Side-chain swaps in a minibinder against diphosphoinositol-polyphosphate diphosphatase

The target is diphosphoinositol-polyphosphate diphosphatase from Scleractinia.

Target sequence: MIKNRLNSVRTKDKDGYTRRAGCICFKSEQEEEVLLVSSCRHPGRWVVPSGGVEPGEDSKEAAIREVVEEAGVRGTLGRFVGEFQNDVNQTRTAVYVLIVTEMLDKWEEDRTRSWFPIETAKEMLNAKPYQQQYLTKACKDR

Starting binder sequence: SLKEEAKEIAKKMAKLTFPKLNDALEKLGILLAEMKASEKKRKKMKRIRDEFDGSDGPGGENSPEAKEAKKDVAEVLAELFLEVLEELAQ

Predicted structure:
């Protein structure tokens, strides 16, 4: 009850930037395929599962929660990819690698999910250049 | 009607900058939480905020992708604002 009310309020850093978190979800430890989810407003477009850090959770907890909610996946949380700042939207996103071990049967309504080879996933993110940076950095750190 | 007024408000909101739209999204989200709005409304707000974050395309704020994202946000804001006004009028 209280947690559900607070889910609509996002936390901010001291400079007013919104705290967000998300995952680069790989199919296996080989890190050759990444999971993207469809855009809610534009179903033919793909995005990295991510969202705001809620009160009472840290960035890791938020990243894990977001991939369960938006993509219906669980797994082993891996390395910290980085913290990415978007000055246009005034957001700061903490991104982690997650190696998927479980695909759930239910997740956010009207979303599809799909695996893409790395280079294809980068192309799918052309409309979201800040999210492309998540994937590019994750690949360099391999 | 309120629906027609909401559409006109959405047209004006679509002309705002990304920071002003983000501020409007945050304030409406806080209001919905304080009103104990339905889970459907809160999820709708969360989805549009998450989709709006990082939506500027290769051309920045003036790209077709960014303009489309502003229109999407403005439409959702207008819809949610109308729903809030109807609830408060009871």
């Amino acid at each position: 009850m209280i947690k559900n009310r607070l889910n609509s309020v996002r936390t901010k850093d001291k400079d007013g930037y919104t705290r967000r978190a998300g995952c680069i979800c790989f199919k296996s430890e080989q890190e050759e395929e990444v999971l993207l989810v469809s855009s809610c407003r534009h179903p033919g477009r793909w995005v990295v599962p991510s969202g705001g850090v809620e009160p009472g959770e840290d960035s890791k907890e938020a990243a894990i929660r977001e991939v369960v909610e938006e993509a219906g996946v669980r797994g082993t949380l891996g390395r910290f990819v980085g913290e990415f700042q978007n000055d246009v939207n005034q957001t700061r996103t903490a991104v982690y690698v997650l190696i998927v071990t479980e695909m759930l049967d239910k997740w956010e309504e009207d979303r599809t999910r799909s695996w893409f080879p790395i280079e294809t996933a980068k192309e799918m993110l052309n409309a979201k250049p800040y999210q492309q940076q998540y994937l590019t950095k994750a690949c360099k750190d391999r | 009607s309120l629906k027609e007024e909401a559409k006109e408000i959405a047209k004006k909101m679509a002309k705002l900058t990304f920071p002003k739209l983000n501020d409007a999204l945050e304030k409406l989200g806080i209001l919905l939480a304080e009103m104990k709005a339905s889970e459907k409304k809160r999820k709708k707000m969360k989805r549009i905020r998450d989709e709006f974050d990082g939506s500027d395309g290769p051309g920045g704020e003036n790209s077709p992708e960014a303009k489309e994202a502003k229109k999407d946000v403005a439409e959702v804001l207008a819809e949610l604002f109308l729903e809030v006004l109807e609830e408060l009028a009871q």

All structures and binding effects described here come from computation rather than experiment.

The first step makes two swaps in the binder's third and fourth helices, K46->R and D72->R, and the variant scores below the starting design. K46 forms salt bridges with target E66 and E69, while D72 pairs with target R41 and hydrogen-bonds to target H42. The variant has no reliable bound model. An arginine facing target R41 plausibly brings repulsion, but the effects of the two swaps cannot be separated.

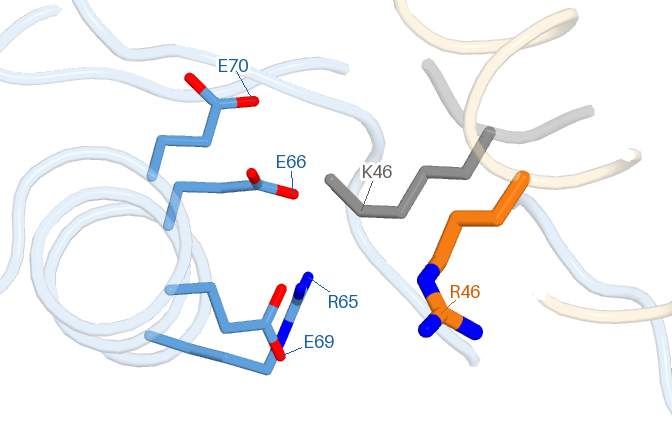
K46->R near target R65, E66, E69 and E70, with the old side chain in gray, the new one in orange and target residues in blue. Throughout, dashed lines are the polar contacts of just the one model drawn; the description keeps to bonds found in a majority of the models.

Pairing G29->T with E68->P gives a poorer predicted binder than the parent sequence, which is still the starting design. G29 only grazes target S8, whereas E68 hydrogen-bonds to target H42 and pairs with target R45. Proline removes that acid and may distort helix 4, though the variant cannot be placed well enough to tell.

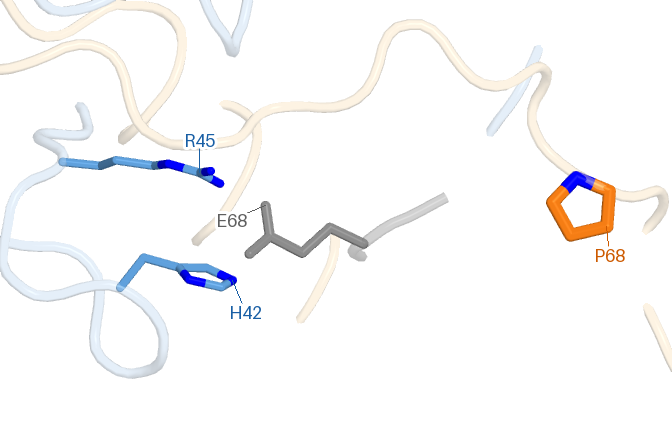
E68->P laid onto the parent's pose, beside target H42 and R45.

With R42->M and D72->P, the design scores below the parent sequence. R42 makes only faint contact with target N4, but D72 engages target R41 and H42. No dependable pose emerges. Losing the acid and putting proline in a helix are likely costs, and the methionine may also contribute.

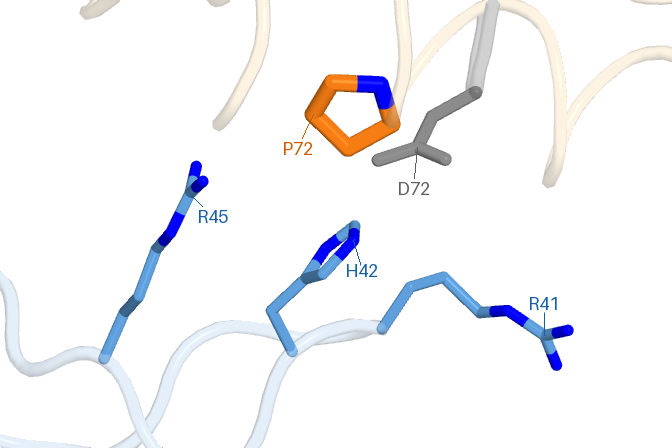
D72->P with target R41, H42 and R45.

The single swap R42->E scores about level with the parent sequence and is not kept. The glancing contact with target N4 disappears, as does a hydrogen bond from binder S55 to target K128. Since a charge reversal is tolerated, position 42 seems not to need a positive side chain.

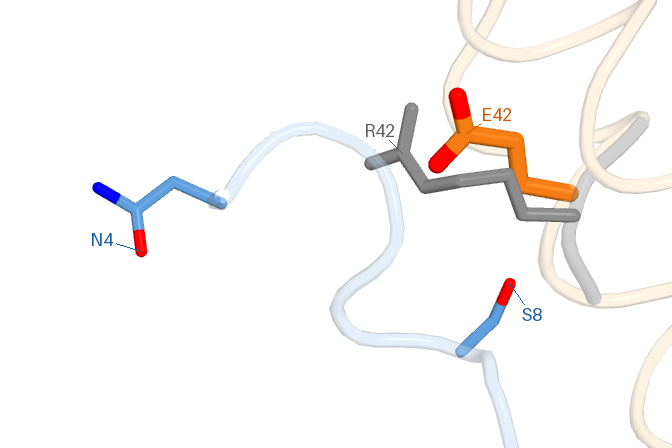
R42->E near target N4 and S8.

Next, I30->A and R49->I leave predicted binding about unchanged, so the parent sequence stays. In helix 3, R49 hydrogen-bonds to the backbone of target S8 but lies against the like-charged target R10. Isoleucine gives up the bond and keeps the packing without the charge. Meanwhile, the smaller A30 no longer brushes target V9, and binder D72 and E75 lose some contacts around target R41 and H42. Gains and losses may cancel.

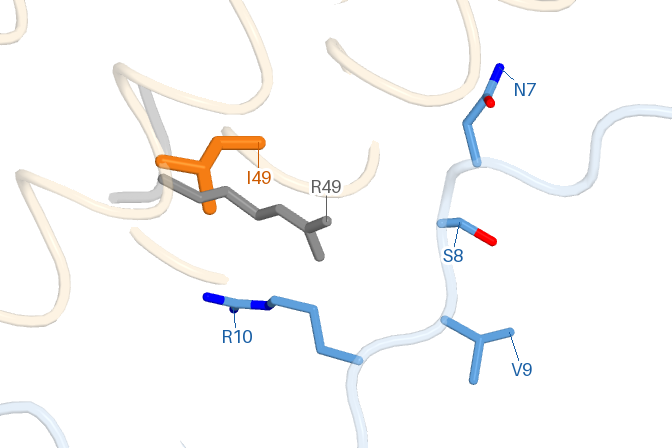
R49->I beside target N7, S8, V9 and R10.

E26->Q, in helix 2, scores on a par with the parent sequence and is set aside. Both side chains sit loosely by target V9, R10 and K12, which suggests that the acid contributes little in this arrangement. Elsewhere, target R41 gains a hydrogen bond from binder S55 and loses its salt bridge with binder E75.

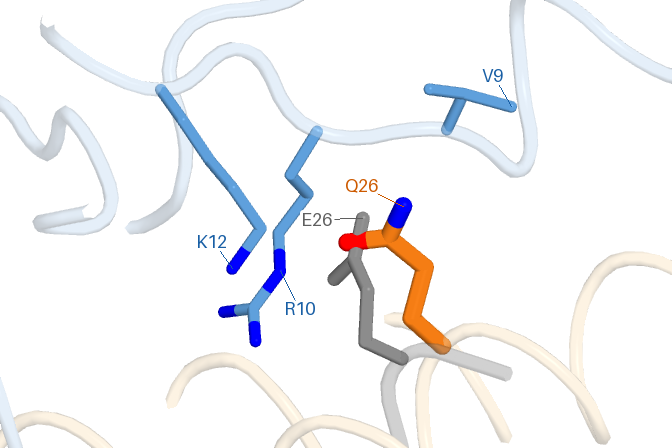
E26->Q with target V9, R10 and K12.

At the same position, E26->P makes a poorer predicted binder, and its placement on the target is uncertain. Glutamine has just removed the charge without a penalty, so the backbone is the likelier problem. Proline lacks the amide hydrogen that a helix uses for its internal bonds.

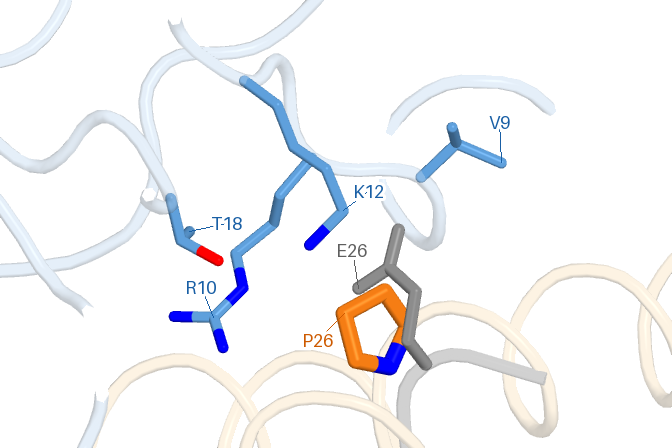
E26->P laid onto the parent's pose, near target V9, R10, K12 and T18.

Combining R47->T with D56->I makes no clear difference to the score, and neither is retained. Threonine still rests on target C40 and replaces a salt bridge to target E108 with a hydrogen bond. In the loop after helix 3, residue 56 leaves target Y130 to lie against target N86, V88 and N89, with its backbone bonding to N86. The design appears to trade one set of contacts for a comparable one.

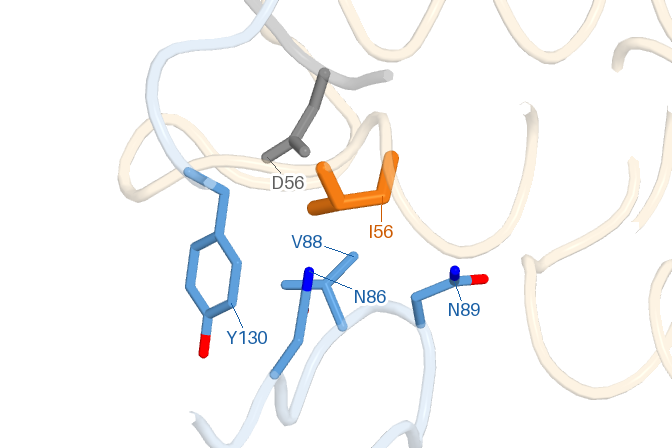
D56->I among target N86, V88, N89 and Y130.

The swap R42->K scores below the parent sequence. Lysine preserves the charge of a residue that hardly reaches target N4, yet the variant has no trustworthy pose. Glutamate is tolerated here, and the contacts do not explain the difference.

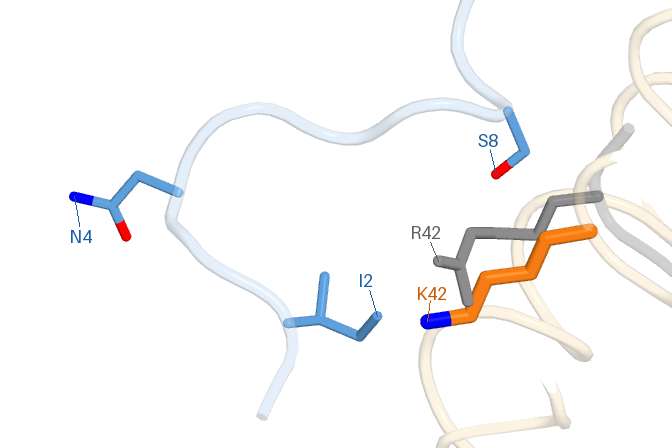
R42->K with target I2, N4 and S8.

In helix 4, V76->D scores far above the parent sequence and takes its place. Valine offers target R41 only a nonpolar surface, whereas aspartate forms a salt bridge with it, close to the binder's acidic D72 and E75. This charge match is the likely source of the gain. The effect also spreads along the interface: binder K43 now reaches target N7 and E108, and binder M45 meets target S8, although some contacts from binder I48, E51 and F52 are lost.

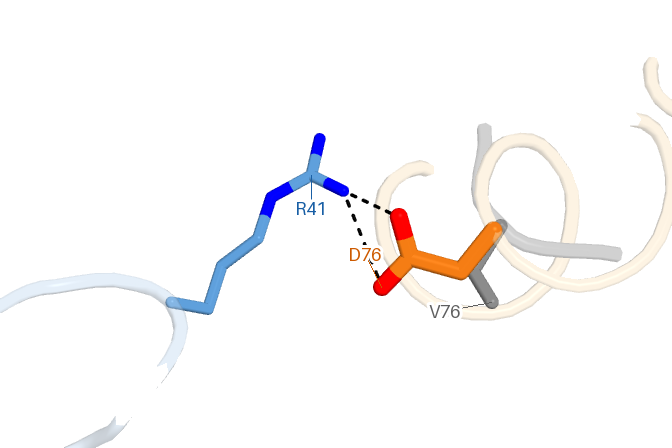
V76->D facing target R41.

On this new background, D56->F with E68->W yields a much poorer predicted binder. D56 now lies along target K128, P129 and Y130 and bonds to the Y130 backbone, and phenylalanine abandons these for target V88 and N89. Tryptophan gives up the salt bridge to target R45 and scarcely contacts it. Binder K43 also loses its hold on target N7 and E108. Either bulky ring could be responsible.

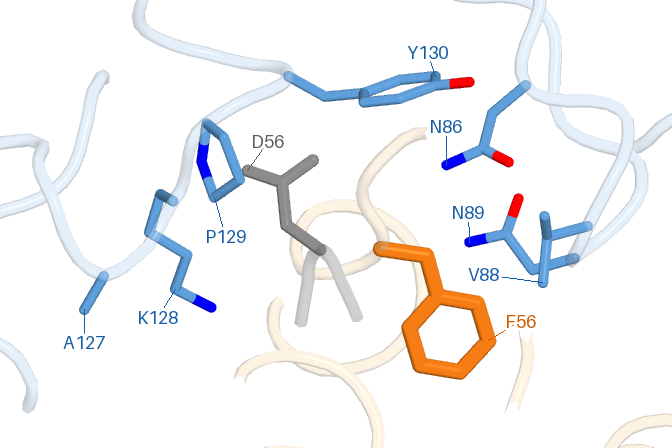
D56->F with target N86, V88, N89 and A127 through Y130.

The helix 2 swaps N22->Y and I30->A score far below the parent sequence. Tyrosine leans on target N89 but loses asparagine's hydrogen bond to that residue's backbone, and alanine is too short to keep isoleucine's packing against target V9. The contacts of binder K43 vanish again. Each swap removes a specific interaction, so both may add to the loss.

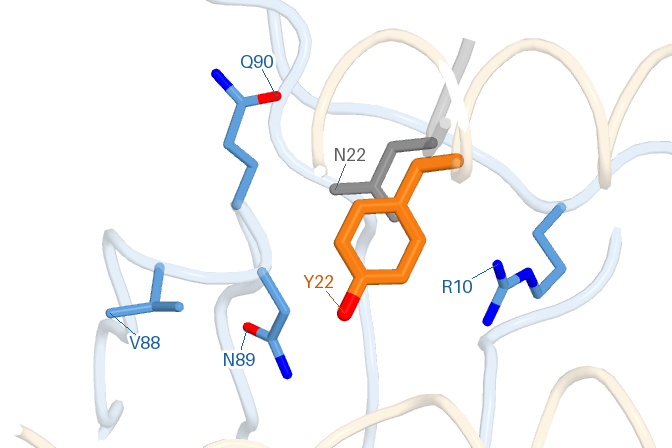
N22->Y near target R10, V88, N89 and Q90.

Together, L25->I and R49->I give a better predicted binder, and both join D76 in the parent sequence. I49 nestles against target V9 and R10, removing a positive charge from beside that arginine, while I25 comes just within reach of the same residues. Target R10 gains a salt bridge from binder E26 and a hydrogen bond from binder N22, which lets go of target N89. Relief of repulsion is a reasonable explanation, but R49->I brings no net gain in its earlier pairing with I30->A, so its partner swap or the background seems to matter.

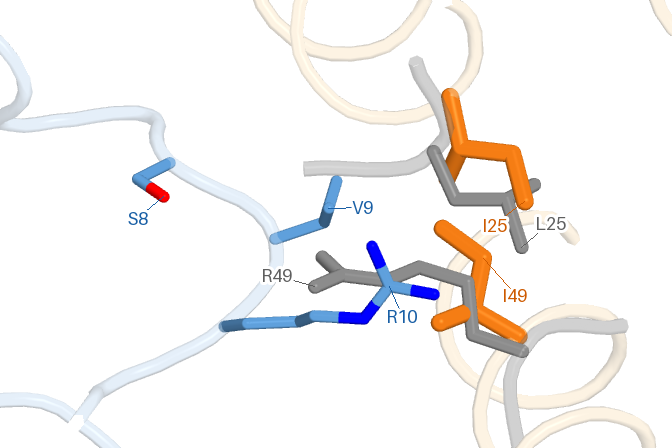
R49->I and L25->I around target S8, V9 and R10.

The loop swap G60->S roughly ties with the parent sequence and is not adopted. Serine, like glycine, only skims target V88. Binder F18 picks up a contact with target N89 while binder P58 loses one with target P129, and the added hydroxyl finds no partner on the target.

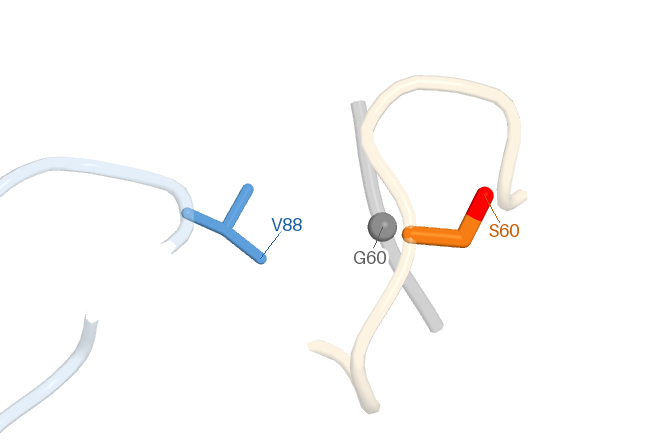
G60->S beside target V88.

Making D53->E and D72->Y produces a far poorer predicted binder. The longer glutamate keeps the salt bridge to target R10 and adds one to target R20, which looks favorable in isolation. Tyrosine, however, merely rests against target R41 and H42, where aspartate supplies a salt bridge and a hydrogen bond, and binder E68 separates from target R45. Those helix 4 losses may dominate, though the extra length at position 53 could also be costly.

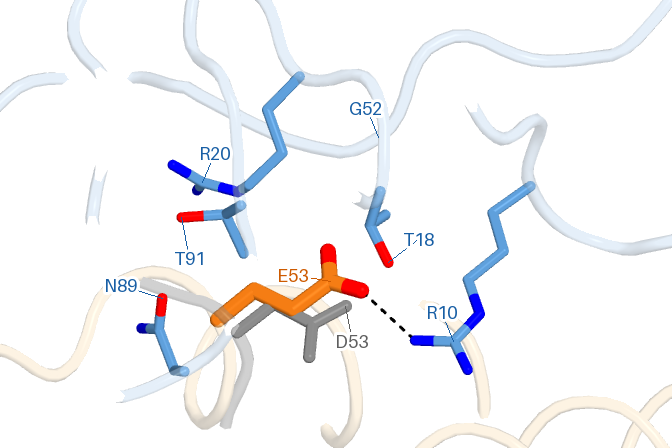
D53->E with target R10, T18, R20, N89 and T91.

A step combining A33->S and G54->N scores much like the parent sequence, which stays in place. Residue 33 remains at the fringe of target N7. Asparagine at the end of helix 3 hydrogen-bonds to target R20 and Q131, and through its backbone to target K128. The new bonds may only repay the cost of taking polar groups out of water.

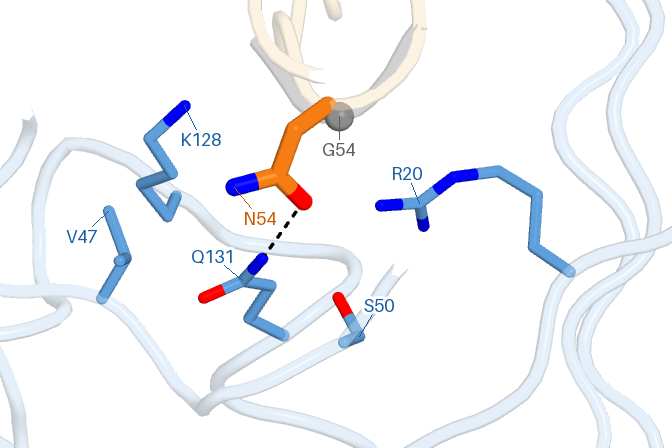
G54->N near target R20, K128 and Q131.

S55->R leaves the score essentially where it is and is not carried forward. Serine has only a light contact with target K128. With arginine, the backbone bonds to target N89, but the new positive charge sits near target R45, possibly offsetting any benefit.

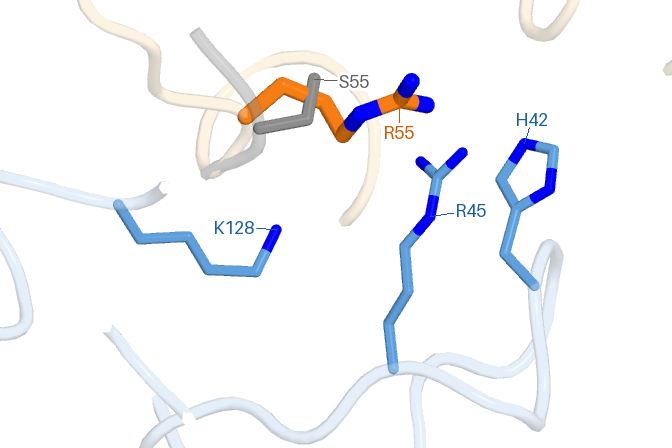
S55->R with target H42, R45 and K128.

The pair E26->D and D56->V scores above the parent sequence, and both swaps are kept. The shorter acid at position 26 bridges to target K12 as well as R10, and binder N22 and I25 settle against target R10. In this parent, D56 is only loosely near target N86 and Y130, whereas valine packs against target V88 and N89 and bonds through its backbone to target N86. Both changes look useful, but neither is tested alone.

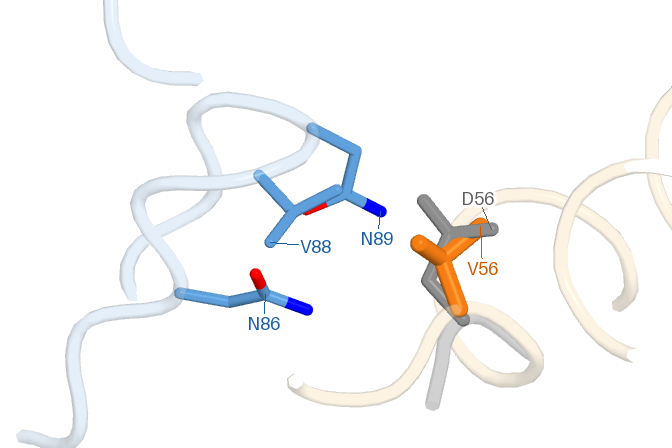
D56->V against target N86, V88 and N89.

With A33->L and D50->N, the design scores about even with the parent sequence, so neither swap is taken up. Leucine exchanges contacts with target R5 for packing on target V9. Asparagine removes a negative charge near target E66 and E70 and hydrogen-bonds to target R20, E70 and the S50 backbone. That looks helpful, but binder N22 and I25 lose their packing on target R10, which may balance it.

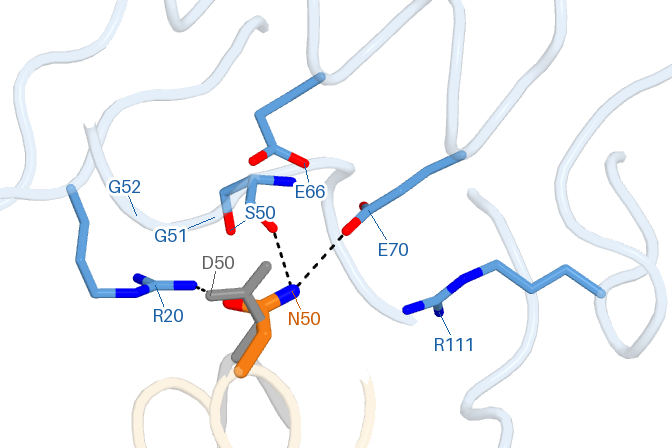
D50->N among target R20, S50, G51, G52, E66 and E70.

The best design overall carries L25->I, E26->D, R49->I, D56->V and V76->D. It is a far better predicted binder than the start, and its interface is modelled with confidence.

Final binder sequence: SLKEEAKEIAKKMAKLTFPKLNDAIDKLGILLAEMKASEKKRKKMKRIIDEFDGSVGPGGENSPEAKEAKKDVAEDLAELFLEVLEELAQ

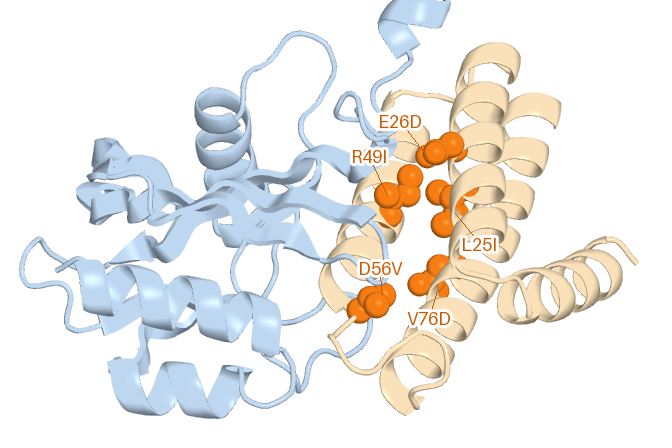
The whole final complex, with the target in pale blue, the binder in pale orange and side chains that differ from the start as orange spheres.

Above all, the predictions favor acids facing the target's exposed basic residues. On binder helix 4, D72, E75 and D76 surround target R41 while E68 pairs with target R45, and aspartate at 76 is the one gain traced to a single swap. A second cluster centers on target R10 and K12. Here the favored binder has acids at 26 and 53, a hydrogen-bonding asparagine at 22, and isoleucines at 25, 30 and 49 lying along target V9 and R10.

At binder position 56, a compact valine suits the patch at target V88 and N89 in the best model, though that evidence comes from paired swaps. The predictions argue against proline within the contacting helices, against replacing the acids at 68 and 72 with aromatic or basic side chains, and against enlarging N22 while trimming I30. Extra polar contacts from positions 50, 53, 54 and 55 bring no predicted gain in the variants tried, so a new contact is best judged alongside what the rest of the interface gives up.